# Substitutions in a minibinder against a pyridoxamine 5'-phosphate oxidase-related protein

The target was a pyridoxamine 5'-phosphate oxidase-related FMN-binding protein from Actinomycetes.

Target sequence: MKLDSAGLEILTREECLKLLASTPIGRIVFTDRALPAVQPVNFCLHEGLIVIRTTATSRLAMAARNTIVAFEGDHFDIETRTGWSVTAVGHARGVTDPEELERLSKLPLIPWAPGVREHYIVISPEQVSGRRLVR

Starting binder sequence: SREELLEKFDSLFKQMLEAAIKKDKETGRKFFESYRKNLDKALPEEEAKIAKAAAEAAFRILFR

Every structure and every change in binding described here was predicted by computation, not measured.

## Trial 1: L6K and A51F

With L6K and A51F, computed binding went down sharply from the starting design. In helix 1, L6 had rested against target R33, and in helix 3, A51 against target P36. The variant could not be placed reliably, so its contacts were unknown. Lysine may have been repelled by the arginine, or phenylalanine may have crowded the proline. Neither was kept.

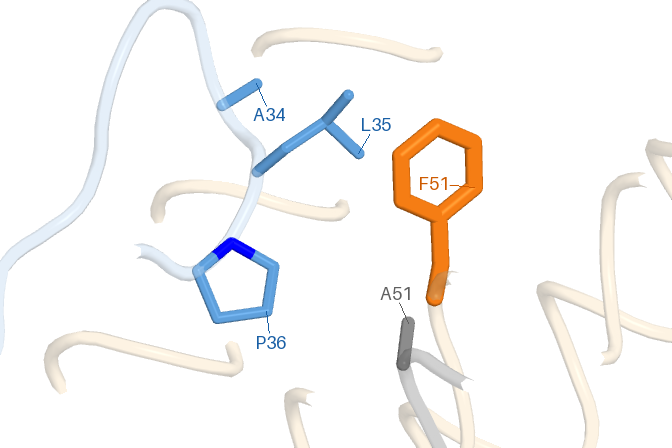
A51F beside target A34, L35 and P36, with the old side chain in gray, the new one in orange and target residues in blue. These views use one predicted model apiece and draw its polar contacts as dashes; the text goes by what most predictions agree on, which may be fewer bonds.

## Trial 2: D10S and L43K

D10S with L43K sent computed binding far down. D10, in helix 1, had hydrogen-bonded to target T31 and the backbone of target R33 and A34, while loop residue L43 had touched target A34 and L35. No dependable binding position emerged. Serine may have been too short for those bonds, or lysine too polar for that nonpolar patch.

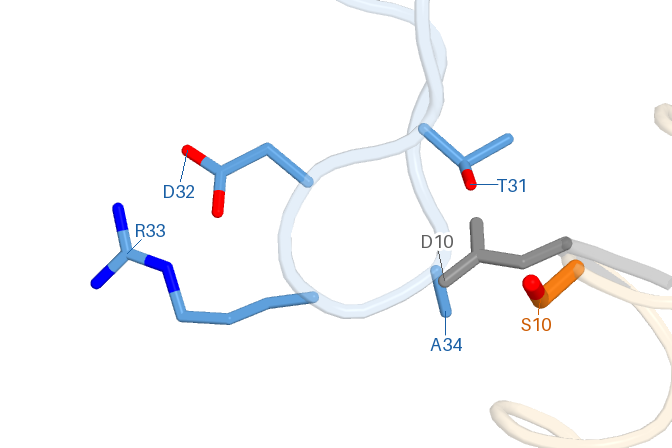
D10S with target T31, D32, R33 and A34.

## Trial 3: E18R and R64Q

Computed binding went down with E18R and R64Q. E18, in helix 1, had lain against target I68, and the binder's terminal R64 against target R131. Glutamine removed a pairing of positive charges, yet the modelled complex became uncertain. Any relief from repulsion was apparently outweighed, though either substitution could have been responsible.

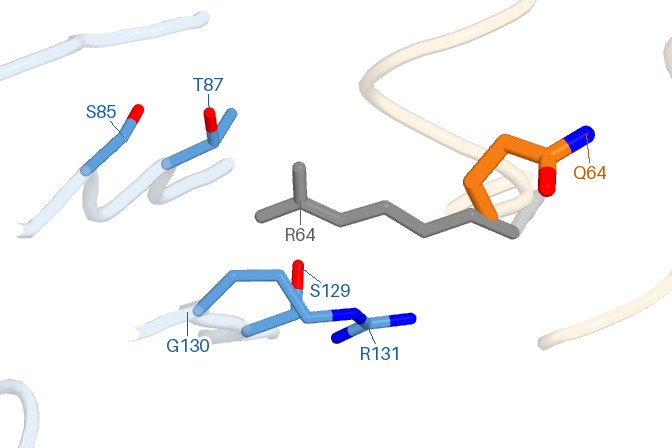
R64Q near target S85, T87 and R131.

## Trial 4: L17I and R64Q

Combining L17I with R64Q brought computed binding down steeply. L17, in helix 1, had occupied a hydrophobic patch formed by target I68, V69 and V89, and the variant gave no trustworthy contacts. Since trial 3 shared R64Q, L17I appeared more costly than E18R, perhaps because isoleucine branches nearer the backbone and fills space differently from leucine.

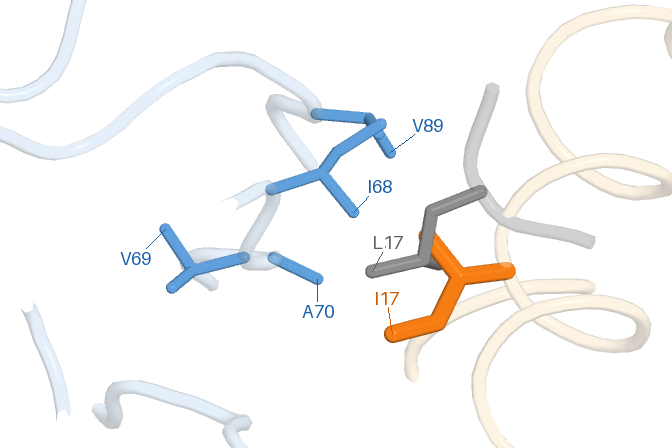
L17I beside target I68, V69, A70 and V89.

## Trial 5: L17V and Y35L

L17V and Y35L produced a large fall in computed binding, with no reliable placement on the target. Valine shortened the side chain that had reached target I68, V69 and V89. In helix 2, leucine lacked the hydroxyl that let Y35 hydrogen-bond to the backbone of target A34. Either loss could have mattered.

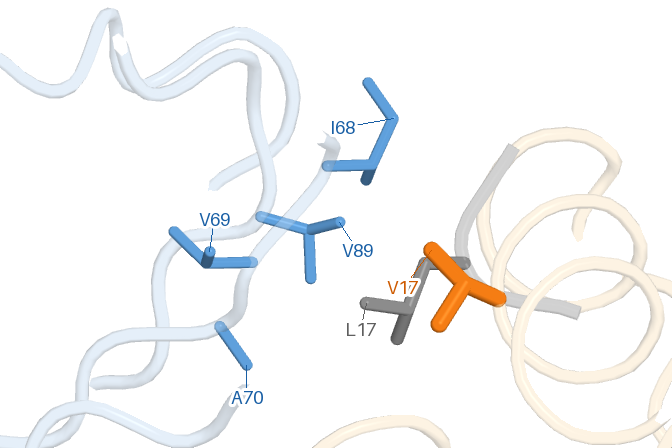
L17V with target I68, V69, A70 and V89.

## Trial 6: A20T

A20T left computed binding essentially unchanged. In helix 1, A20 had only grazed target Q127, whereas the larger threonine met target V89. Elsewhere, binder F13 gained contact with target V29 and P36, while binder L6 and F9 lost target R33 and A34, respectively. Gains and losses may have cancelled. The starting design remained the best design so far.

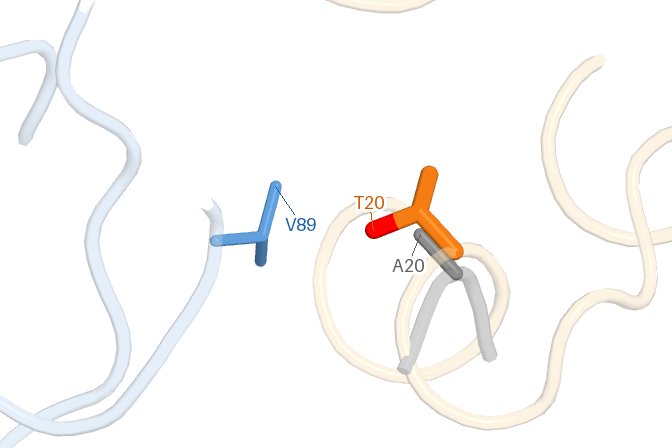
A20T next to target V89.

## Trial 7: L6A and A57S

Computed binding dropped a long way with L6A and A57S. Alanine trimmed the side chain that had touched target R33, while A57, in helix 3, had had no consistent target partner. The new complex was too uncertain to explain the drop. Serine favors helices less than alanine does, so an effect on the binder's own fold was possible.

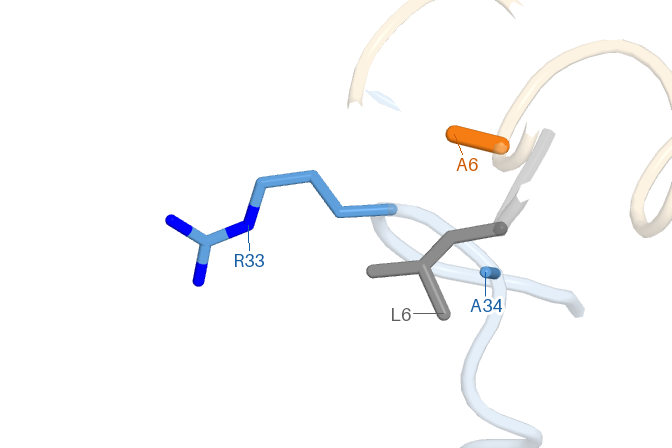
L6A beside target R33 and A34.

## Trial 8: I50M and R64F

I50M and R64F lowered computed binding. I50, in helix 3, had only brushed target P36, and R64 had lain alongside target R131. An aromatic ring can stack against arginine, but with the binder's position unresolved there was no evidence that F64 did so. The cost could not be assigned to either substitution.

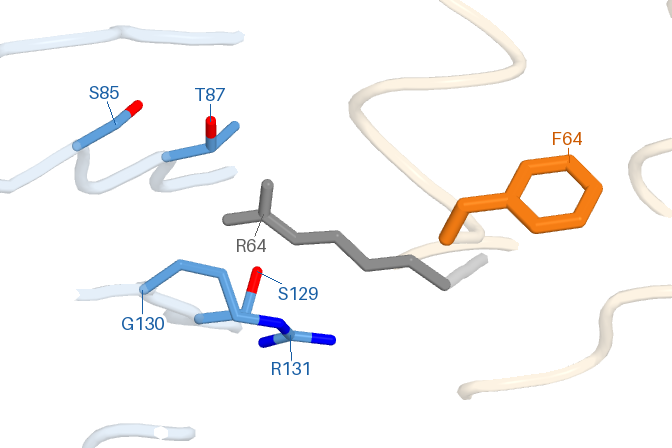
R64F near target S85, T87 and R131.

## Trial 9: F9M and F13L

With F9M and F13L, computed binding went down. Both positions lay in helix 1, where F9 had contacted target A34 and F13 had covered target F30 and T31. The replacements stayed hydrophobic but gave up flat rings, at least one of which may have supplied a needed shape. Their own contacts could not be established.

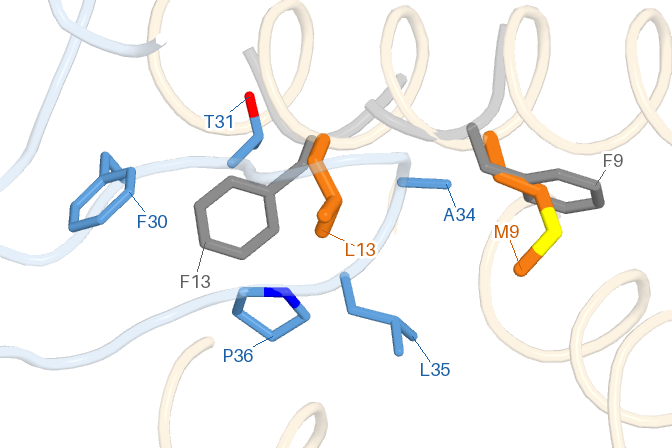
F13L and F9M with target F30, T31, A34, L35 and P36.

## Trial 10: L6E and R64W

L6E and R64W drove computed binding sharply down. The original residues had each touched a target arginine, R33 and R131 respectively. In principle glutamate could form a salt bridge with the former and tryptophan could stack on the latter, but no credible bound arrangement supported either pairing.

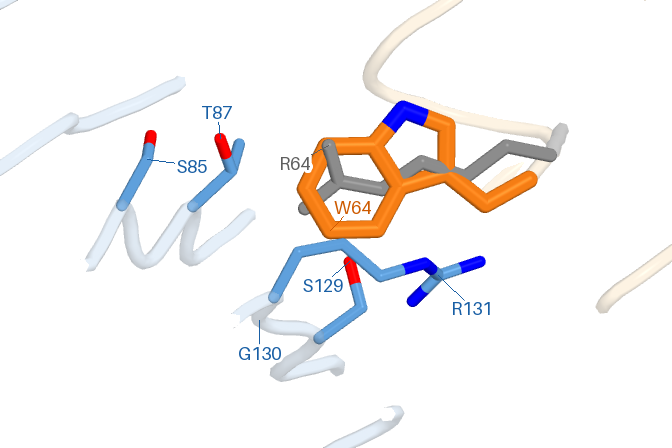
R64W near target S85, T87 and R131.

## Trial 11: A51I and L62Y

Computed binding fell heavily after A51I and L62Y, both in helix 3. A51 had sat against target P36, and L62 had skimmed target T87, V89 and Q127. Both replacements added bulk that may have held the helix away from the target, although the variant's geometry was too doubtful to confirm this.

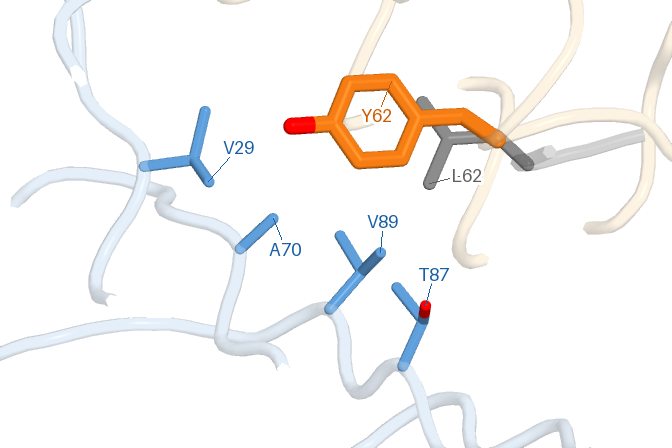
L62Y with target V29, A70, T87 and V89.

## Trial 12: F9L and F13S

F9L with F13S took computed binding far down and left the binding position unsettled. Leucine preserved nonpolar character where F9 had met target A34, but serine removed most of the surface that F13 had offered target F30 and T31. That made F13S the likelier cause on chemical grounds, though it was not tested alone.

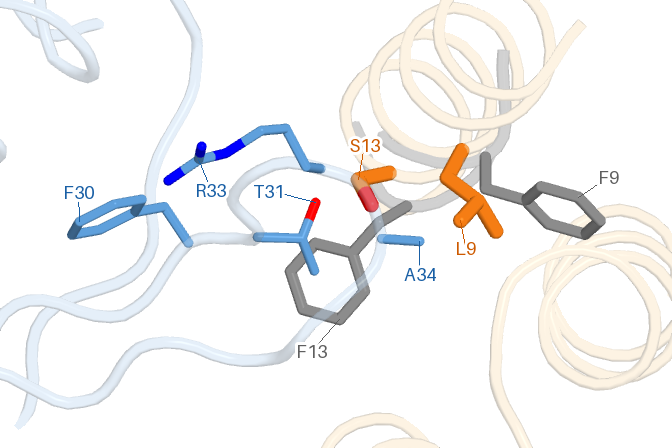
F13S and F9L laid onto the earlier design's pose, beside target F30, T31, R33 and A34.

## Trial 13: A51L and R64K

With A51L and R64K, computed binding went down greatly, and the new contacts were indeterminate. Lysine kept the positive charge that had neighbored target R131, while leucine enlarged the residue facing target P36. Every larger residue at binder position 51 had accompanied a steep fall, suggesting little room there, although each came with a second substitution. The starting design was still the best design so far.

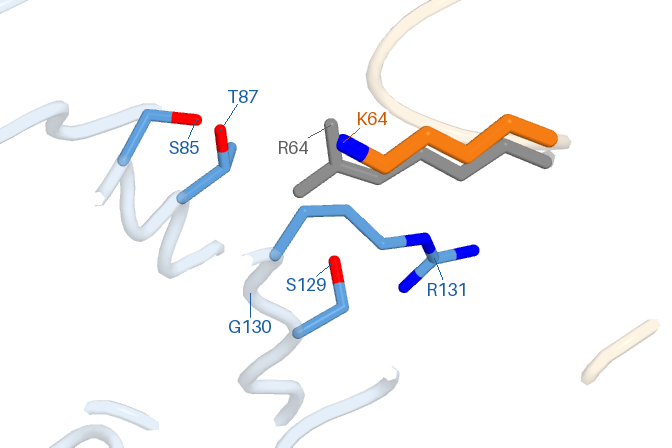
R64K laid onto the earlier design's pose, near target S85, T87 and R131.

## Trial 14: F9M

With F9M alone, computed binding went up sharply. Methionine touched target A34, as phenylalanine had. Binder D10 lost its close packing with target T31 and its hydrogen bond to the backbone of target R33, and binder E47 parted from target L35, so the contacts did not explain the gain. A flexible side chain may simply have fitted this target loop better.

The result also implicated F13L in trial 9, since it was the only difference between the two variants. F9M was carried forward in the best design so far.

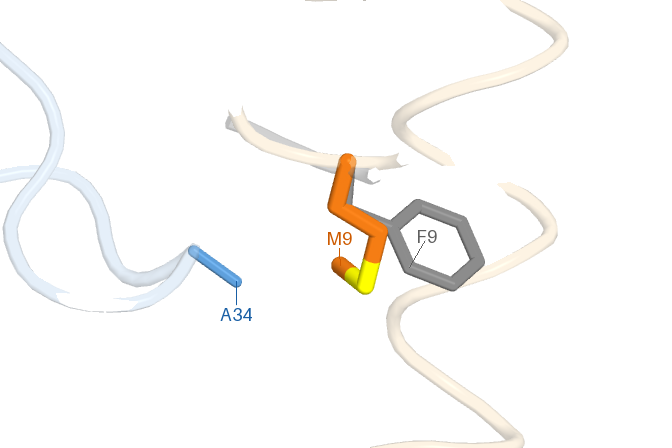
F9M next to target A34.

## Trial 15: L6A and A58I

Adding L6A and A58I raised computed binding by a large margin. In the best design so far, L6 had leaned on target R33 and A34, which alanine scarcely reached. In helix 3, A58 had made no lasting contact, whereas isoleucine met target V29 and V38, nonpolar strand residues suited to a hydrophobic partner.

Binder R64 also settled against target S85, hydrogen-bonding to it and, through its own backbone, to target R131. Binder D10 and I61 lost their packing with target R33 and T87, respectively. The new reach of I58 was a plausible source of the gain, but neither substitution was isolated. L6A was evidently tolerable here, which cast some suspicion on A57S in trial 7. Both L6A and A58I were kept.

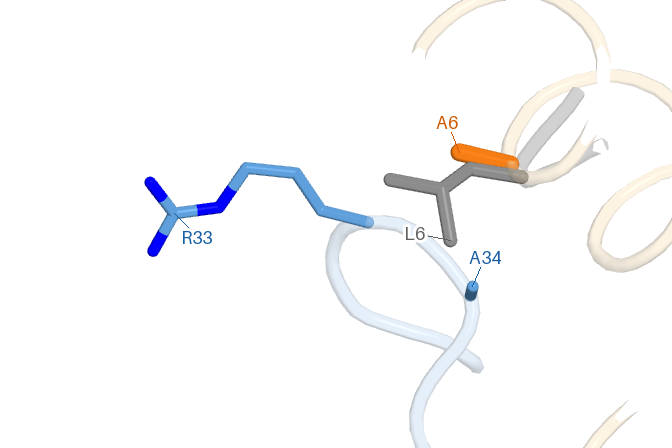
L6A with target R33 and A34.

## Trial 16: K23M and A42Y

Computed binding went up with K23M and A42Y. At loop position 23, methionine kept the contact that lysine had made with target Q127, without the charge. In helix 2, A42 had lacked a steady partner, while tyrosine extended to target A34 and L35. Covering those nonpolar residues with a ring may have helped, though K23M could also have contributed. Both joined the best design so far.

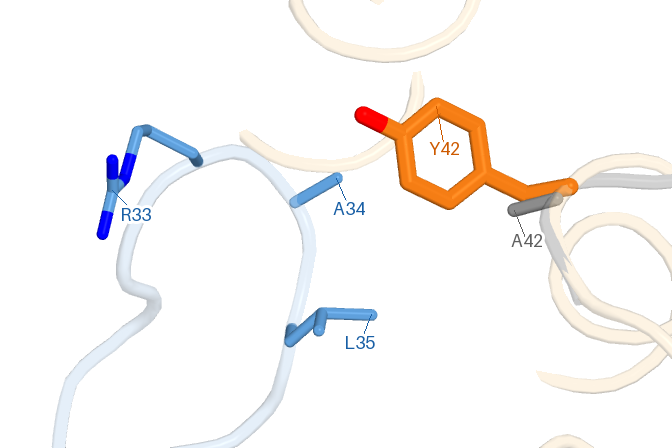
A42Y beside target R33, A34 and L35.

## Trial 17: L17I and E18K

L17I and E18K pushed computed binding steeply down. Where L17 had touched target I68, V69 and V89, isoleucine retained only V69, and K18 hardly reached target I68, against which E18 had rested. Binder F13 gained contact with target P36, while binder Y35 lost target T31. Poorer coverage of the hydrophobic patch was the likely cause, consistent with trials 4 and 5, though the charge reversal may have added to it. Neither substitution was kept.

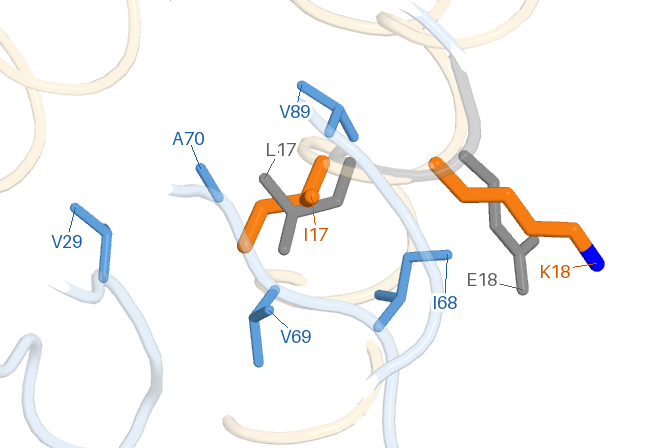
L17I and E18K with target V29, I68, V69, A70 and V89.

## Trial 18: P44G

Computed binding held about level with P44G. Neither proline nor glycine at this loop position made sustained contact with the target. Binder I58 lost its contact with target V38, without an evident cost. The substitution was not carried forward.

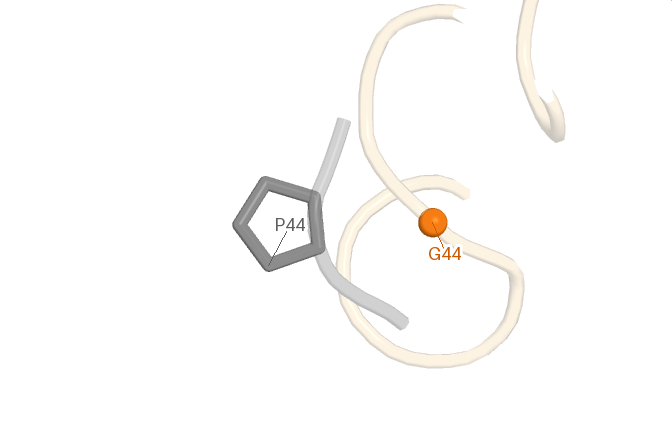
A close-up of P44G, with no target residue near enough to appear.

## The best design and what the predictions favored

The best design overall came from trial 16 and carried L6A, F9M, K23M, A42Y and A58I. Its computed binding was far above that of the starting design, and its interface was predicted with confidence.

Final binder sequence: SREELAEKMDSLFKQMLEAAIKMDKETGRKFFESYRKNLDKYLPEEEAKIAKAAAEAIFRILFR

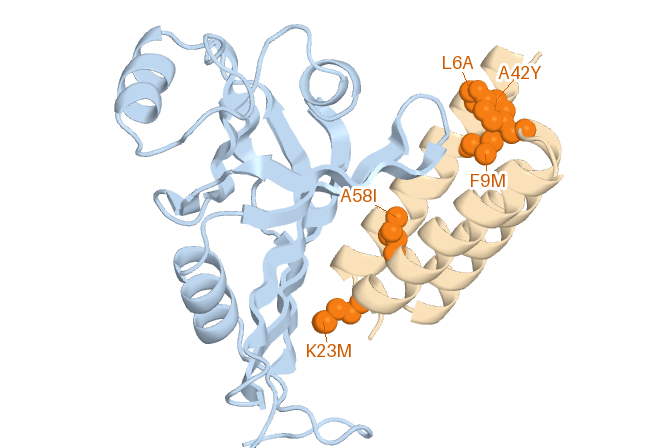
The whole final complex, with the target in pale blue, the binder in pale orange and the side chains that differ from the start as orange spheres.

The predictions favored closely fitted hydrophobic side chains over the target's strands. On the binder, that meant phenylalanine at 13 against target F30 and T31, leucine at 17 against target I68, V69 and V89, and isoleucine at 58 toward target V29 and V38. Binder E18 and I21 also covered target I68, and binder M23 met target Q127.

Around target A34 and L35, the favored binder combination was a flexible methionine at 9, tyrosine at 42 and leucine at 43, with a small alanine at 51 against target P36. Hydrogen bonds ran from binder D10 to target T31, from binder D10 and Y35 to the backbone of target A34, from binder K14 to target T67, and from binder R64 to target S85 and R131. K14 and I21 were never varied, so their importance rested on modelled contacts alone.

The predictions argued against shrinking binder F13, placing isoleucine or valine at 17, enlarging A51, or giving up the hydrogen-bonding side chains of D10 and Y35. Every variant that replaced R64 also lost computed binding, despite that residue's closeness to the positive charge of target R131. Most of these cautions came from paired substitutions, so they were firmest for F13L, which a comparison isolated, and for positions where several variants agreed.